# Mutations in an antibody Fv modelled against the toxin RelE

The target, the addiction module toxin RelE from Gammaproteobacteria (possibly a single domain): MKIFIVDDTETALSVPLILNAMSHELRISLFNKLNTYVEHGDIYSCKNLKVLKPKIWKYKGTIYKLRVDAGKESIRVLFAKSKEGDIVIIHVFVKTTRKTPQKEAYRAITVNNLLYKLEKKLYIS

The starting Fv: VH: QVQLQQSGAELVRPGTSVKVSCKASGYSFTTYPIEWIKQRPGQGLEWIGVIQASEGTTNYNEKFRVKATLTADKSSSTAYMQLSSLTSDDSAVYFCARKRLKYWGQGTLVTVSA VL: DIVMTQAAPSVPVTPGESVSISCRSSKSLLNPYGVNLLFWFLQRPGQSPQVLIYRASARASGVPDRFSGSGSGTAFTLRISRVEAEDVGVYYCMQLSPDLDTFGSGTRLEIK

Here is the predicted structure of the unmutated complex.
Amino acid sequence: MKIFIVDDTETALSVPLILNAMSHELRISLFNKLNTYVEHGDIYSCKNLKVLKPKIWKYKGTIYKLRVDAGKESIRVLFAKSKEGDIVIIHVFVKTTRKTPQKEAYRAITVNNLLYKLEKKLYIS
Amino acid sequence: QVQLQQSGAELVRPGTSVKVSCKASGYSFTTYPIEWIKQRPGQGLEWIGVIQASEGTTNYNEKFRVKATLTADKSSSTAYMQLSSLTSDDSAVYFCARKRLKYWGQGTLVTVSA
Amino acid sequence: DIVMTQAAPSVPVTPGESVSISCRSSKSLLNPYGVNLLFWFLQRPGQSPQVLIYRASARASGVPDRFSGSGSGTAFTLRISRVEAEDVGVYYCMQLSPDLDTFGSGTRLEIK
Repeated sequence: MKIFIVDDTETALSVPLILNAMSHELRISLFNKLNTYVEHGDIYSCKNLKVLKPKIWKYKGTIYKLRVDAGKESIRVLFAKSKEGDIVIIHVFVKTTRKTPQKEAYRAITVNNLLYKLEKKLYIS
Repeated sequence: QVQLQQSGAELVRPGTSVKVSCKASGYSFTTYPIEWIKQRPGQGLEWIGVIQASEGTTNYNEKFRVKATLTADKSSSTAYMQLSSLTSDDSAVYFCARKRLKYWGQGTLVTVSA
Repeated sequence: DIVMTQAAPSVPVTPGESVSISCRSSKSLLNPYGVNLLFWFLQRPGQSPQVLIYRASARASGVPDRFSGSGSGTAFTLRISRVEAEDVGVYYCMQLSPDLDTFGSGTRLEIK
């Protein structure tokens, strides 16, 4: 199982830019926790995984939302599943409220709708 | 250097099919989509569709959904477009492109003549 | 579907002068994260199209700074200052959407 990230400079849809705005410690913690899932291949049975509900957010498809805790901060990793079962990260944000903020959900939906047109880079293999 | 090399010009009869190839070189073929664009002589550009080479997933402009079939061969790093039931309206230059239309092939002229 | 309109089919220009090329869309191209998914291309005679401008205003690498894009929403402009002979060709705007990419009809730049 591989993890890709969306990094498409022509549309400015870039997960690396979001990650680079995070602290170094947070980025390393996120990378290490995601790498654990790659090594064991069990992300889809993880209790920290939920789905951004299509009926609530009015979109087609499936956007997964993974909770990752790092110290006092909690991150949400939003991703799509490729046909081959790989992960494509489409958005990441630091969670400050119990509900997913509208702007974060709509950004993830926007990226997901364009995903087949966007450049992706290998992040973890 | 990223390059897209397209197959040569085609002169074909109405009612037949033609298959245009687009060979990618440089970086990995499977990490980017390939898009196809039609240009009739002296006319503008029409988007035909796109293929994700890694998954074989396609999406078409409805105008071309029956006319065009997009495929890809990972082992040769080549994308293909087949045009079926050719008519004179299909006479055009066909381009492949990648990376949100940053890199374009040189174009393939298809001429449909009785 | 989103219709892209370039009202001028051609624009004559004297070398060294400036020219503007207009493009309108039937729907706003501004997405929820504040970016206009509008692109400008140049096709020189006998060549493949090349991208000039991403996201309405960002120049592609290698494009001279005399090319600039502006506008938002439904109305966009490509400006070419100090036009040179190599700028001759057809200029297309394009929108990117989930369903389909749509090009404008093109505006030919002609040297007087």

Antibody residues are labelled HC (heavy chain) or LC (light chain) and numbered sequentially along each chain; unlabelled residues belong to the target. All structures and outcomes were computed, not measured.

The site centred on two stretches, Thr9 to Leu13 and Thr110 to Lys117, with residues from both antibody chains surrounding Lys117. Each variant was built on, and compared with, the best design so far, the incumbent.

## 1. HC glutamine 52 to arginine, LC leucine 96 to phenylalanine

Given these mutations, the variant was expected to surpass the starting design. HC Gln52 had hydrogen-bonded to the Tyr116 backbone; arginine also reached the backbones of Leu115 and Leu118. LC Phe96 kept leucine's contacts with Leu114 and Lys117 and added Thr11 and Leu118, plausibly filling a largely nonpolar space. Their contributions could not be separated, and both were carried forward.

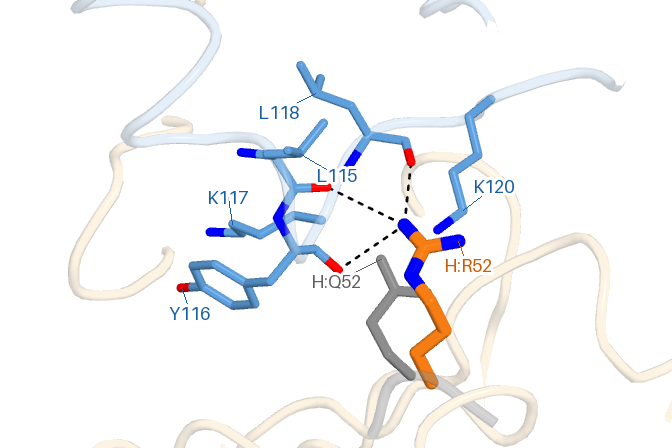
HC glutamine 52 (gray) to arginine (orange), with target residues including Leu115, Tyr116 and Leu118 (blue). These views use one predicted model apiece and draw its polar contacts as dashes; the text follows the consensus of the predictions, so the two can differ.

## 2. LC proline 32 to valine, LC phenylalanine 96 to leucine

This pair was predicted to weaken binding. LC Val32 added Arg107 to proline's contact with Tyr106, but LC Leu96 gave up Thr11 and Leu118, and HC Lys99 lost salt bridges to Glu10 and Glu119. Either mutation could have been responsible; neither was kept.

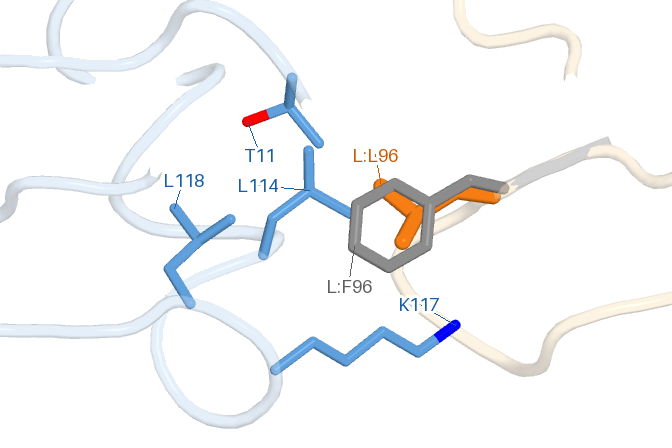
LC phenylalanine 96 to leucine, with Thr11, Leu114, Lys117 and Leu118.

## 3. HC arginine 100 to proline

With this mutation, computed binding came out stronger than the incumbent's. Arginine had touched Glu10 and Thr11, whereas proline in this CDR-H3 position touched only Glu10. Elsewhere, LC Pro32 gained packing and a backbone hydrogen bond with Arg107, so the benefit may have been indirect. The variant became the incumbent.

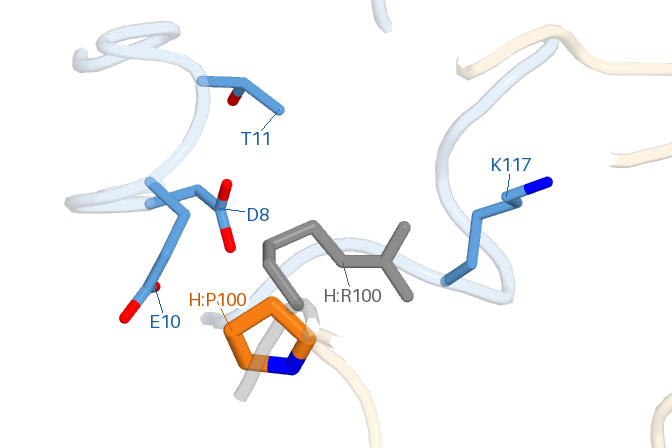
HC arginine 100 to proline, with Asp8, Glu10, Thr11 and Lys117.

## 4. LC leucine 100 to proline

With proline in place, predicted binding was about the same as the incumbent's. Leucine had only grazed Lys117, and proline made no lasting contact, consistent with a peripheral position. Leucine was retained.

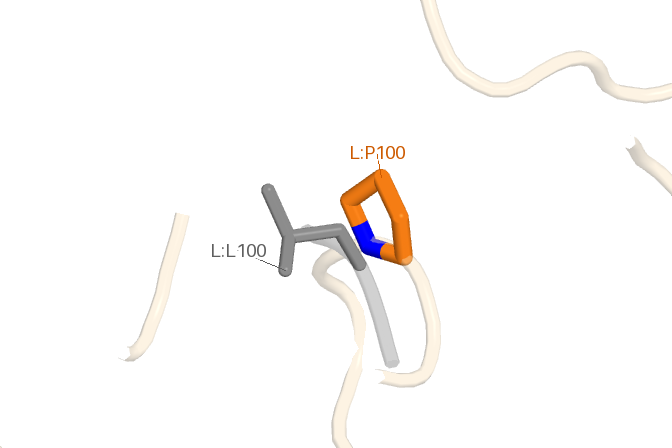
LC leucine 100 to proline, with no target residue near enough to be drawn.

## 5. LC tyrosine 33 to phenylalanine

With this mutation, the Fv outperformed the incumbent in the model. Both rings lay against Leu13, His91, Arg107 and Val111, and only tyrosine's hydrogen bond to His91 disappeared. That bond may not have repaid the cost of stripping water from a hydroxyl in partly hydrophobic surroundings. Phenylalanine was carried forward.

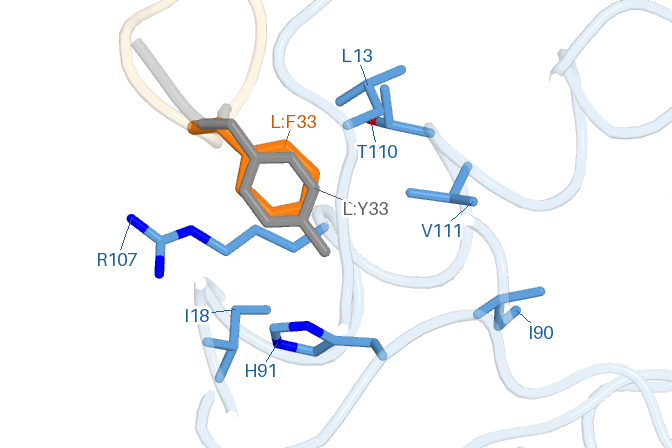
LC tyrosine 33 to phenylalanine, with Leu13, His91, Arg107 and Val111.

## 6. LC phenylalanine 96 to tryptophan

With tryptophan in place, the modelled Fv appeared to underperform the incumbent. The larger ring reached the same residues as phenylalanine, while LC Phe39 lost contact with Glu10. The extra bulk may have disturbed neighbouring packing, and the mutation was dropped.

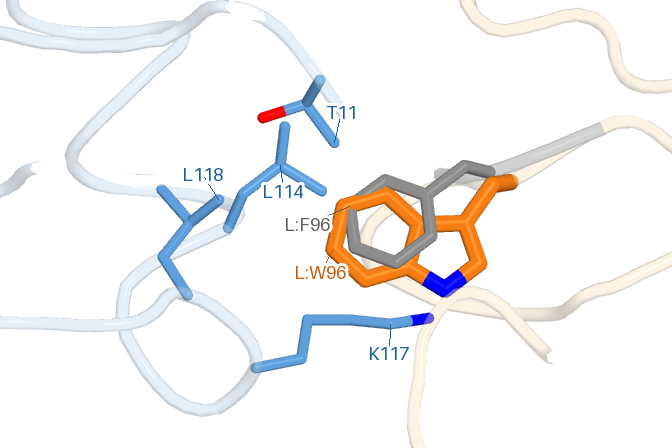
LC phenylalanine 96 to tryptophan, with Thr11, Leu114, Lys117 and Leu118.

## 7. LC phenylalanine 33 to methionine, LC phenylalanine 96 to glycine

Given these mutations, the variant was expected to fall far short of the incumbent. It could not be placed reliably on the target, so its contacts were unknown. Removing the rings beside Leu13 and Leu114 together probably sacrificed too much hydrophobic packing. Both phenylalanines stayed.

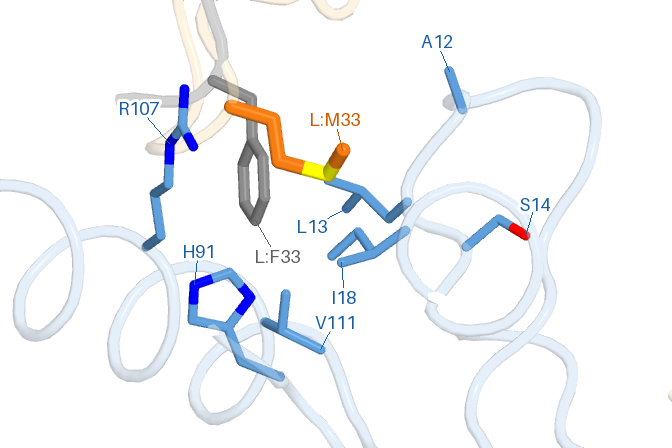
LC phenylalanine 33 to methionine, laid onto the incumbent's pose, with Leu13, His91, Arg107 and Val111.

## 8. LC asparagine 31 to glutamine

This mutation was predicted to weaken binding. Asparagine had rested against Thr110, which glutamine hardly reached, and adjacent LC Pro32 lost its hold on Arg107. The longer side chain may have shifted CDR-L1. Asparagine was retained.

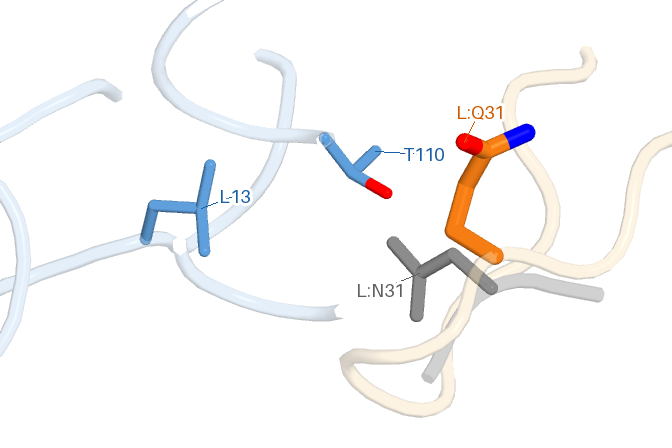
LC asparagine 31 to glutamine, with Leu13 and Thr110.

## 9. LC phenylalanine 39 to serine

With serine, computed binding came out weaker than the incumbent's. The small side chain largely lost the ring's contact with Glu10. LC Asn31 also left Thr110 and LC Pro32 lost its hydrogen bond to Arg107, suggesting that the ring helped support CDR-L1. The mutation was discarded.

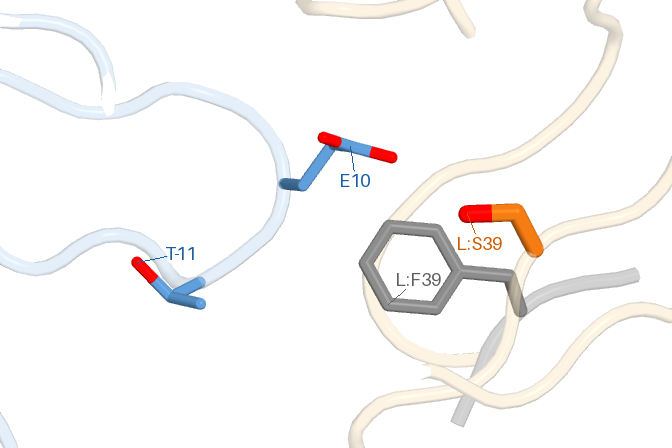
LC phenylalanine 39 to serine, with Glu10 and Thr11.

## 10. HC tyrosine 32 to arginine

With arginine in place, predicted binding roughly equalled the incumbent's. A salt bridge replaced tyrosine's hydrogen bond to Glu119, and packing there persisted. Charge pairing apparently mattered little at this position, and arginine was not adopted.

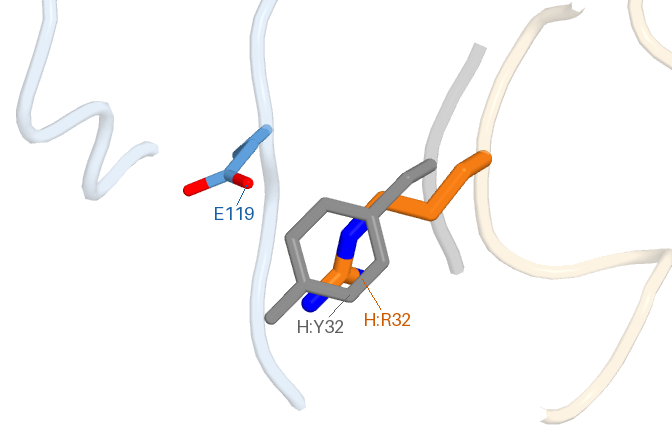
HC tyrosine 32 to arginine, with Glu119.

## 11. LC asparagine 31 to leucine, LC leucine 100 to proline

With these mutations, the Fv underperformed the incumbent in the model. LC Leu31 still touched Thr110, but LC Pro32 again lost Arg107. LC Pro100 made no stable contact and had been neutral alone in an earlier background, making the loss of asparagine the likelier cause. Neither mutation was kept.

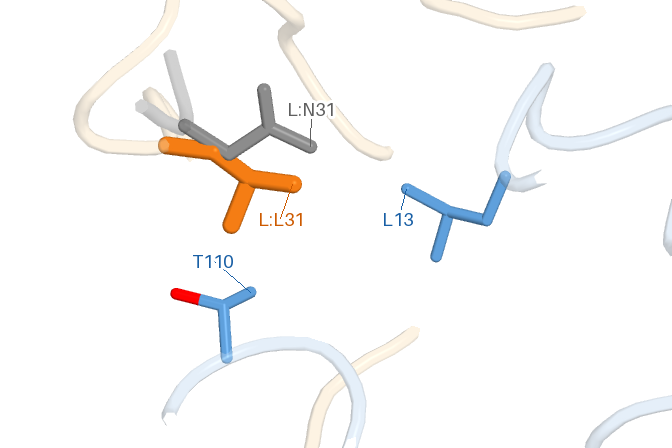
LC asparagine 31 to leucine, with Leu13 and Thr110.

## 12. LC phenylalanine 96 to aspartate

With aspartate in place, the modelled Fv appeared to bind far more weakly than the incumbent. No dependable binding arrangement emerged. Despite nearby Lys117, a short, charged side chain was probably ill suited to the space beside Leu114 and Leu118. Phenylalanine remained.

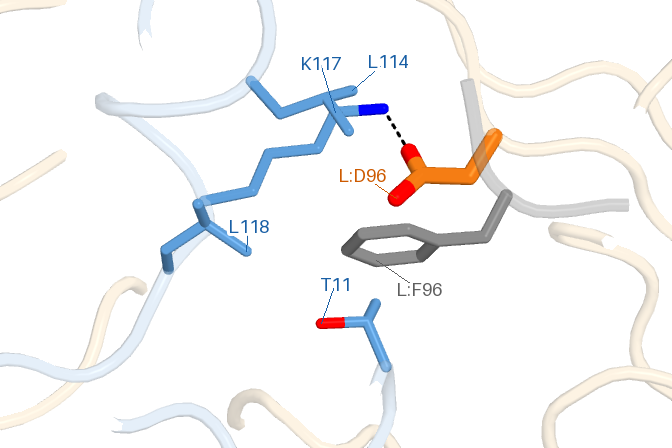
LC phenylalanine 96 to aspartate, with Thr11, Leu114, Lys117 and Leu118.

## 13. HC tyrosine 32 to glutamate, HC proline 100 to lysine

Given these mutations, the variant was expected to surpass the incumbent. Where proline had touched only Glu10, HC Lys100 also contacted Thr11, formed a salt bridge with Asp8 and hydrogen-bonded to the Lys117 backbone. HC Glu32 exchanged a hydrogen bond to Glu119 for a like-charge approach. The contacts pointed to lysine, although neither mutation was tested alone. Both were carried forward.

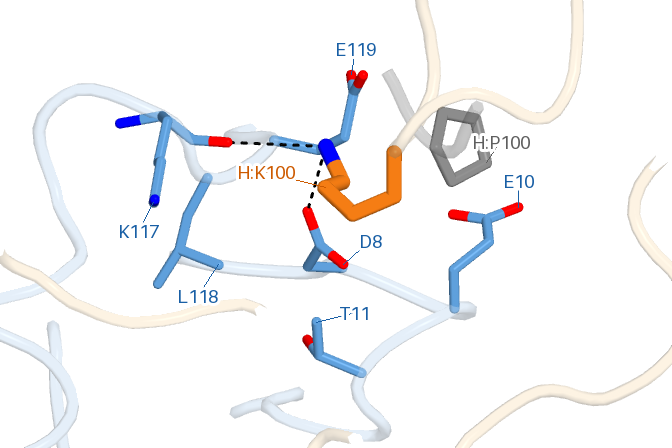
HC proline 100 to lysine, with Asp8, Glu10, Thr11 and Lys117.

## 14. HC arginine 52 to glutamate

This mutation was predicted to leave binding essentially unchanged. Glutamate only brushed Tyr116, losing arginine's backbone hydrogen bonds but also its like-charge approach to Lys120. HC Glu55 traded its Lys120 salt bridge for hydrogen bonds with Lys83. These changes may have offset one another, and arginine was retained.

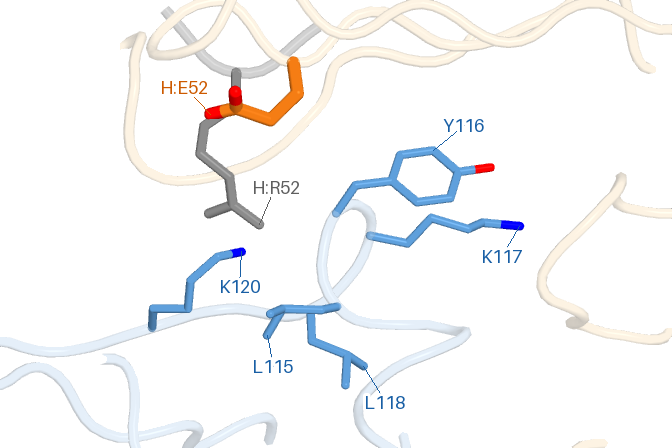
HC arginine 52 to glutamate, with Leu115, Tyr116, Leu118 and Lys120.

## Final design and target preferences

Variant 13 was the best overall, with a confidently modelled interface and far stronger predicted binding than the start. It carried HC Glu32, HC Arg52, HC Lys100, LC Phe33 and LC Phe96.

Its sequence: VH: QVQLQQSGAELVRPGTSVKVSCKASGYSFTTEPIEWIKQRPGQGLEWIGVIRASEGTTNYNEKFRVKATLTADKSSSTAYMQLSSLTSDDSAVYFCARKKLKYWGQGTLVTVSA VL: DIVMTQAAPSVPVTPGESVSISCRSSKSLLNPFGVNLLFWFLQRPGQSPQVLIYRASARASGVPDRFSGSGSGTAFTLRISRVEAEDVGVYYCMQFSPDLDTFGSGTRLEIK

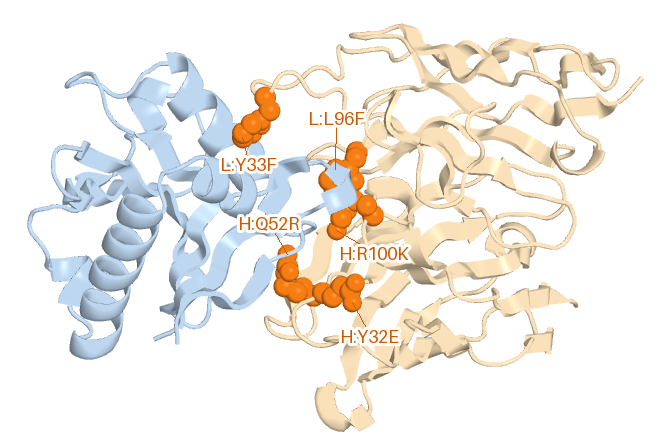
The final complex, with the target pale blue, the Fv pale orange and side chains differing from the start as orange spheres.

The predictions favored phenylalanine at three positions: LC 96 against Leu114 and Leu118, LC 33 against Leu13 and Val111, and LC 39. They also favored LC Asn31 beside Thr110, with LC Pro32 against Arg107, and HC Lys100 reaching Asp8, at least alongside HC Glu32. The LC Asp101 salt bridge to Lys117 and the LC Arg55 hydrogen bonds to the Thr9 and Glu10 backbones appeared in both the first and final designs but were untested. HC 32, HC 52 and LC 100 tolerated substitution. The predictions argued against tryptophan or aspartate at LC 96, a hydroxyl on the LC 33 ring, serine at LC 39, and glutamine or probably leucine at LC 31.